Side-chain swaps in a minibinder against a type VI secretion protein

The target is a type VI secretion protein from Paraburkholderia sp., or possibly one domain of it.

Target sequence: MAAVCLAGLGGCSMLFPSGDKVKWDELTLAASDEANNDSPVAVDVVFVTDKTLLARVAELPASKWFAVRGDLAATFPDSIRYQSWELVPGQRLVVPGEKLRGPRVAGVFVFADYSGPGANRVRVERFNGRLVVQLGDNAFSVSSVK

Starting binder sequence: YEEFYREYREFLAKVKSEEAKRLFRRLFEAFMENLERKKSRISDEEAKELFDRNFRRFIEVVEEFERQQ

All structures here are predicted, and every outcome is computed from their interfaces rather than measured.

1. F31P + F58M ranks far below the starting design, the initial reference, and yields no reliable bound pose. Binder Phe31, in helix 2, only grazes target Val88, while Phe58, in helix 3, rests against target Pro40 and Val88. Proline may disrupt the helix, and methionine gives up a flat aromatic face, so either swap could be responsible.

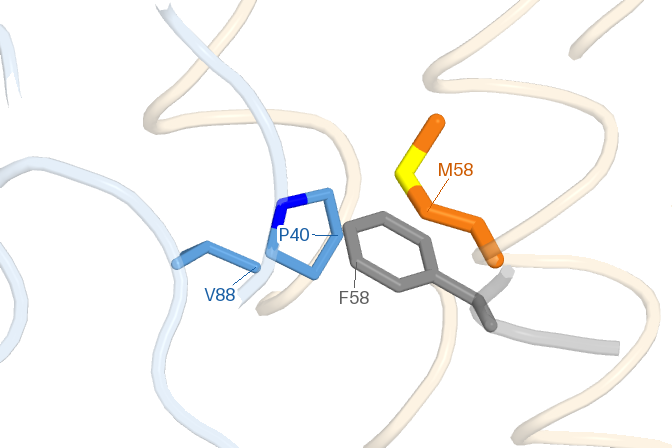
F58M beside target Pro40 and Val88, with the old side chain gray, the new one orange and target residues blue. Here and below, any dashes link polar atoms that lie close in one sampled model; only those that persist from model to model count as bonds in the text.

2. E46Q + L50M + R53K is expected to enhance affinity and becomes the reference. In helix 3, Met50 lies against target Asp38 as leucine did. Lys53 keeps arginine's hydrogen bond to the backbone of target Asn37, but packs against target Ser39 instead of hydrogen-bonding to it. Position 46 makes no lasting contact. Binder Arg41 gains a salt bridge to target Glu34, which may contribute, though no one swap can be credited.

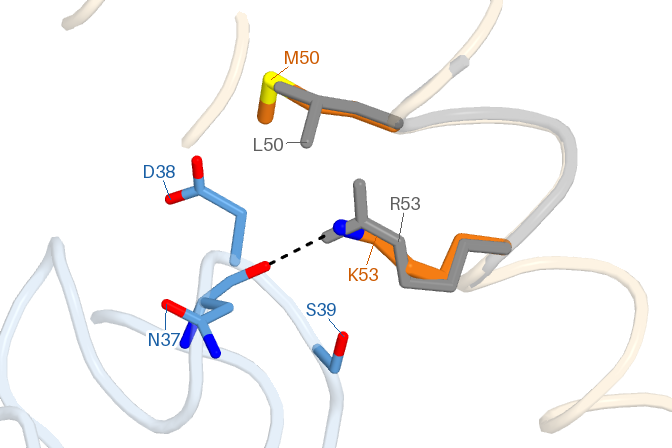
R53K and L50M near target Asn37, Asp38 and Ser39.

3. With R22A + F58V + E66D, predicted affinity is much lower and the binder's placement is uncertain. Of the replaced residues, only Phe58 steadily touches the target, at Pro40 and Val88. Valine is shorter and less suited to a helix, so it plausibly leaves this nonpolar patch uncovered.

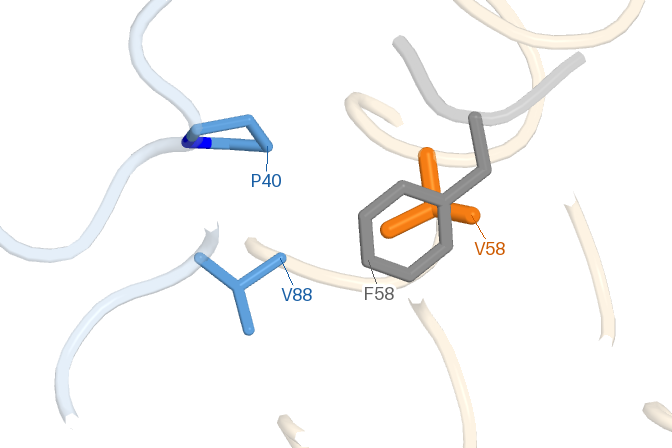
F58V with target Pro40 and Val88.

4. F24L + R26Q, both in helix 2, scores above the reference and replaces it. Position 24 has no steady target contact with either side chain. Binder Arg26 brushes target Gln91 and Leu93, whereas the neutral Gln26 brushes only Gln91. These marginal contacts do not explain the gain.

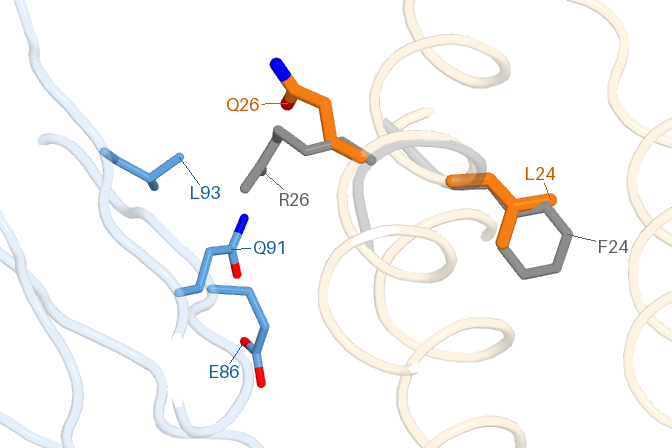
R26Q and F24L, shown with target Glu86, Gln91 and Leu93.

5. A30M + F58Y is computed to be strongly unfavorable, with no dependable pose. Binder Ala30, in helix 2, sits against target Val88 and Gln91, where methionine may not have room. Tyrosine keeps the ring of Phe58 but adds a hydroxyl that may suit the nonpolar patch poorly.

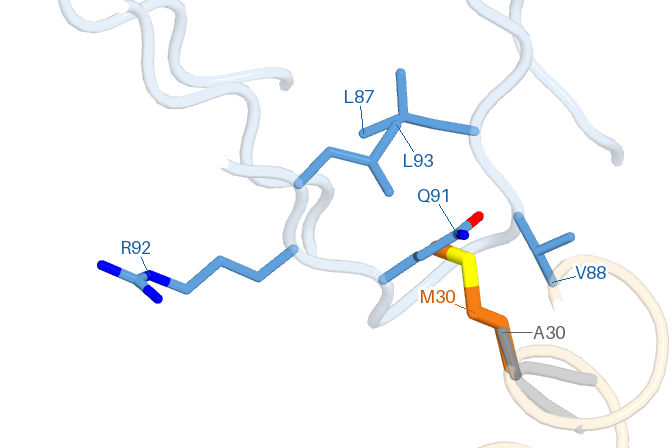
A30M, with the variant laid onto the earlier design's pose, near target Leu87, Val88, Gln91, Arg92 and Leu93.

6. N54Y + I59V + F65H, all in helix 3, ranks lower than the reference. Binder Asn54 hydrogen-bonds to the backbone of target Asp38 and touches Pro40. Tyr54 retains both contacts, adds a hydrogen bond to Asp38 and spreads over Asp38, Ser39, Val88 and Pro89. Binder Lys53 also gains hydrogen bonds to target Ser39 and the Asp38 backbone, while positions 59 and 65 make no stable contact. However, binder Leu27 loses target Val88, and binder Asn34 loses target Asp33 and Pro89. The larger ring may gain its contacts by displacing helix 2.

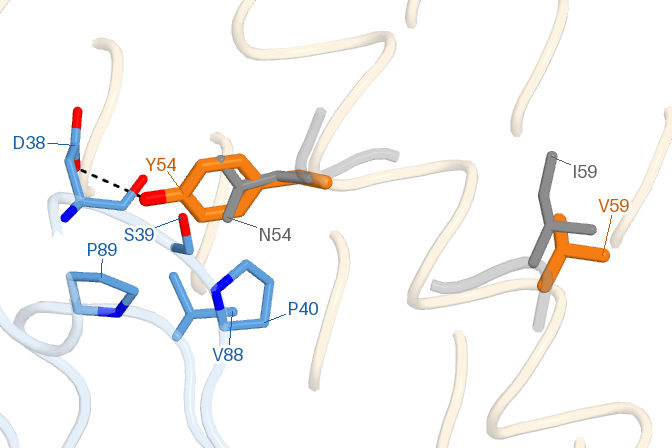
N54Y and I59V, shown with target Asp38, Ser39, Pro40, Val88 and Pro89.

7. F31I + N34K + K38R is expected to reduce affinity sharply, and no clear binding mode emerges. In the reference, binder Asn34 hydrogen-bonds to target Asp33 and leans on Pro89. Binder Lys38 bonds to the Asp33 backbone and forms salt bridges with target Glu34 and Asp38. Both replacements are positive, so charge that complements this acidic loop seems insufficient without the right shape. Losing the Phe31 ring could also matter.

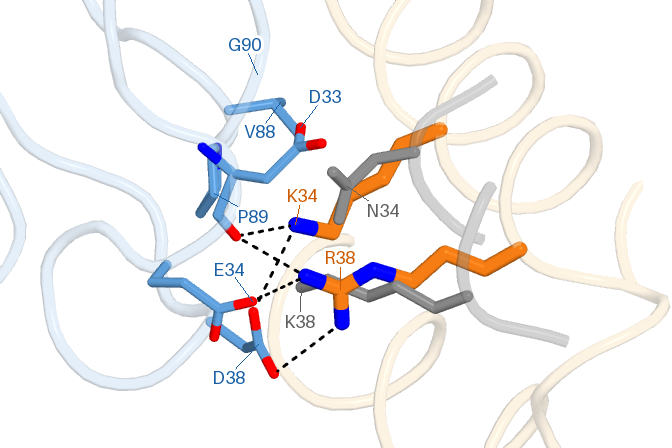
K38R and N34K near target Asp33, Glu34, Asp38, Val88, Pro89 and Gly90.

8. F31L + K38R + K53E scores far below the reference and cannot be placed reliably. Binder positions 31 and 38 again lose their ring and lysine, respectively. Glutamate at 53 cannot donate lysine's hydrogen bond to the target Asn37 backbone, and it may be repelled by nearby Asp38.

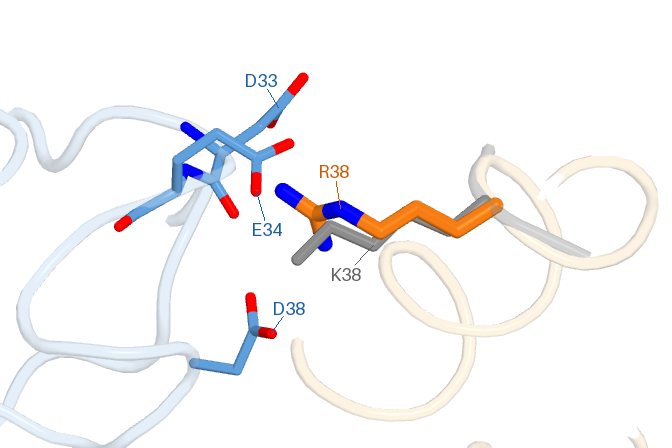
K38R, with the variant laid onto the earlier design's pose, beside target Asp33, Glu34 and Asp38.

9. Predicted affinity is far lower for K38N + M50L + N54K, whose pose is unresolved. Asparagine at 38 lacks the charge for salt bridges with target Glu34 and Asp38, and lysine may be too long for the site of binder Asn54. M50L restores a leucine that was compatible with the starting pose, making it a less likely cause.

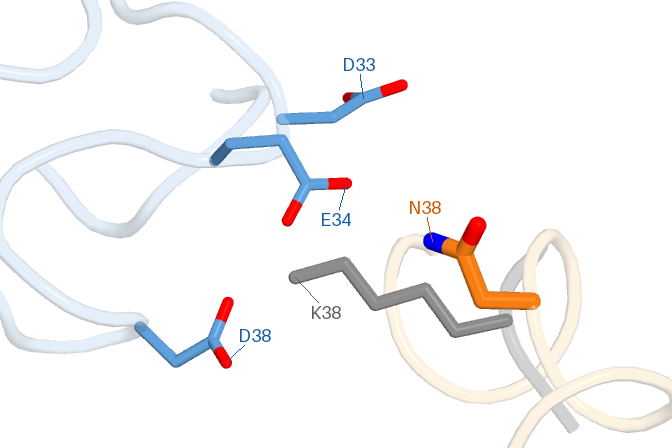
K38N, with the variant laid onto the earlier design's pose, beside target Asp33, Glu34 and Asp38.

10. R37Q + V61A ranks much lower and gives no trustworthy complex. Binder Arg37, in helix 2, forms a salt bridge with target Asp33 that neutral glutamine cannot make. Binder Val61, in helix 3, packs against target Glu86, which alanine may be too small to reach.

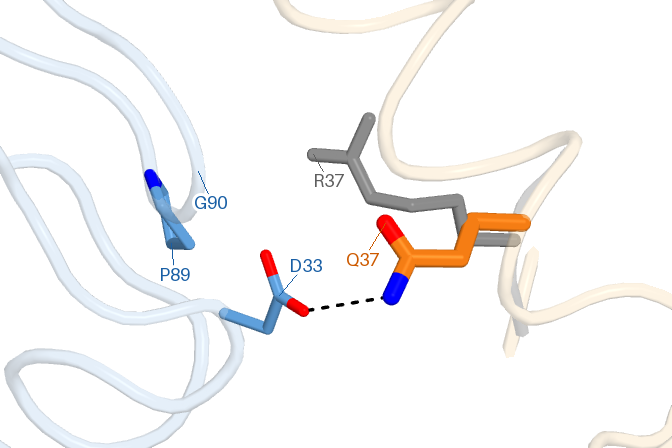
R37Q near target Asp33, Pro89 and Gly90.

11. F31A + N54Q is computed to be highly unfavorable. Ala31 still grazes target Val88, Gln54 preserves the contacts with target Pro40 and the Asp38 backbone, and binder Lys53 gains a hydrogen bond to target Ser39. Yet, as in variant 6, binder Leu27 loses target Val88 and binder Asn34 loses its bond to target Asp33. A longer residue at 54 may shift helix 2, or Phe31 may be needed to support it from within the binder.

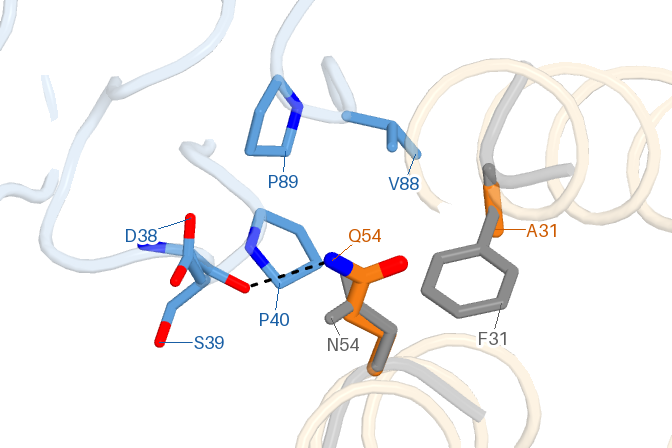
N54Q and F31A, shown with target Asp38, Ser39, Pro40, Val88 and Pro89.

12. L27R + N34F is expected to reduce affinity greatly, leaving the pose in doubt. Binder Leu27, in helix 2, packs against target Glu86 and Val88. Arginine might pair with the glutamate but would put a charge against the valine. Phenylalanine at 34 adds bulk and cannot make asparagine's hydrogen bond to target Asp33.

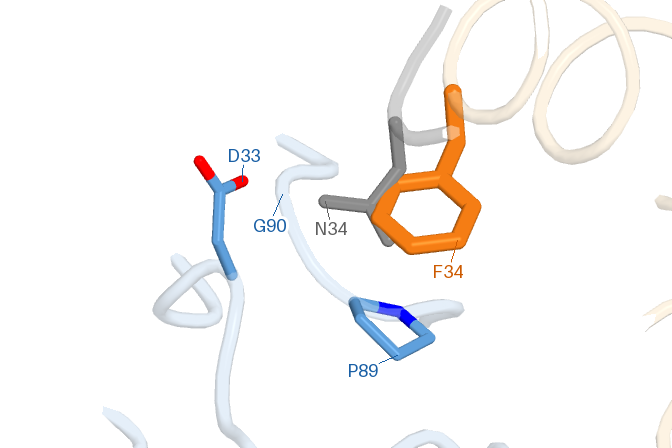
N34F near target Asp33, Pro89 and Gly90.

13. K38P + K53R scores far below the reference, without a settled pose. Proline removes the salt bridges of binder Lys38 to target Glu34 and Asp38 and may distort helix 2. It is the likelier cause, since arginine at 53 bonded to target Asn37 and Ser39 in the starting design.

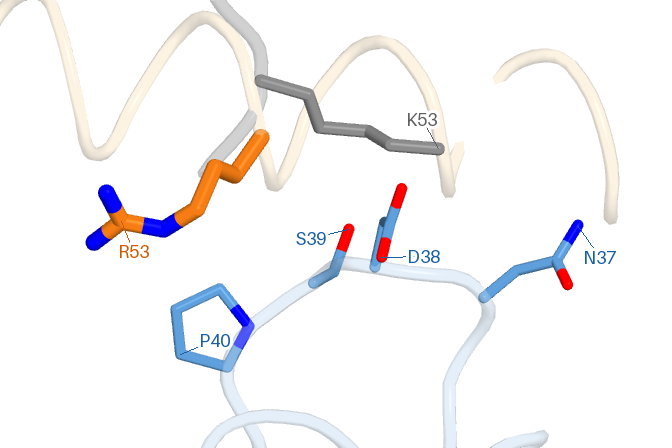
K53R with target Asn37, Asp38, Ser39 and Pro40.

14. For R37H + M50Y, predicted affinity is much lower and no convincing complex forms. Histidine is short and mostly neutral, a poor substitute for binder Arg37 in the salt bridge to target Asp33. Tyrosine may also crowd target Asp38, against which both leucine and methionine fit.

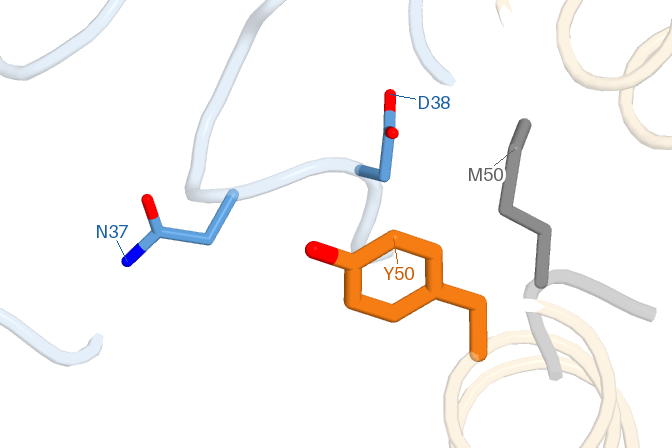
M50Y beside target Asn37 and Asp38.

15. Y1W + E45A ranks higher and is adopted as the reference. Neither position 1, in the binder's terminal loop, nor position 45, in helix 3, steadily touches the target before or after. Alanine favors helices and removes a negative charge from a binder facing an acidic site, but the contacts themselves offer no explanation.

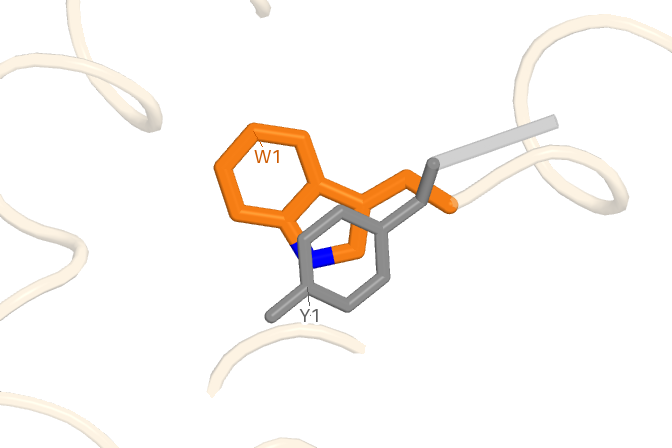
Y1W, with no target residue close enough to be drawn.

16. N34L + K53H + F58M is computed to be very unfavorable and has no reliable pose. Leucine cannot reproduce the hydrogen bond from binder Asn34 to target Asp33. Histidine may fall short of the target Asn37 backbone that Lys53 reaches, and methionine removes the ring lying on target Val88. Their separate effects cannot be distinguished.

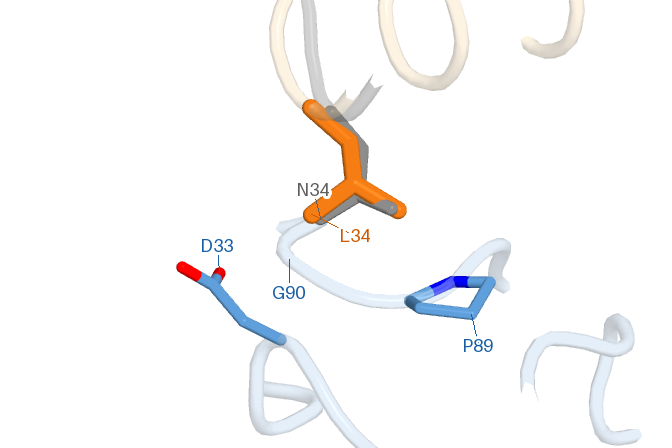
N34L near target Asp33, Pro89 and Gly90.

The best design overall is variant 15, which carries Y1W + F24L + R26Q + E45A + E46Q + L50M + R53K. It ranks far above the starting design, and its interface is predicted with confidence.

Final binder sequence: WEEFYREYREFLAKVKSEEAKRLLRQLFEAFMENLERKKSRISDAQAKEMFDKNFRRFIEVVEEFERQQ

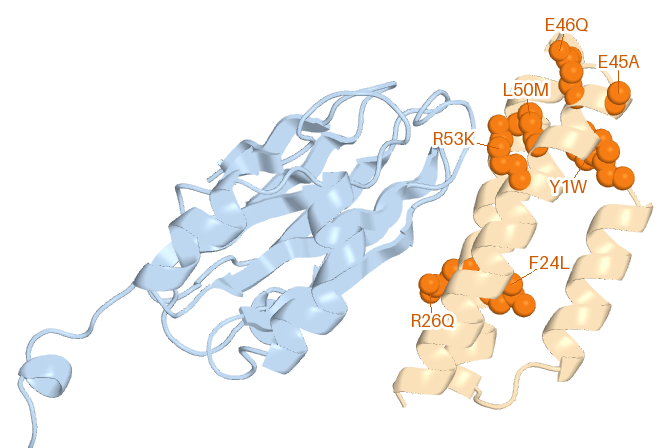
The whole final complex, with the target pale blue, the binder pale orange and the side chains that differ from the start as orange spheres.

Because swaps always came in groups, the preferences of individual positions are inferred. Against the target's acidic loop, the predictions favor long, positive binder side chains: Arg37 for Asp33, Lys38 for Glu34 and Asp38, and Arg41 for Glu34. Compact amides at binder Asn34 and Asn54 supply hydrogen bonds to target Asp33 and the Asp38 backbone. Binder Lys53 reaches the target Asn37 backbone, and Met50 rests on target Asp38.

Around target Val88, the predictions favor nonpolar binder residues of matching size: Leu27, a small Ala30 and an aromatic Phe58, with Phe31 retained despite its slight contact. Binder Val61 and Arg57 meet target Glu86, the arginine through a salt bridge. Changes to avoid include proline in helix 2, larger residues at 30, 34 or 54, replacement of either phenylalanine or Lys38, and loss of positive charge at 37 or 53. The computed gains come from conservative or peripheral swaps that leave this arrangement intact.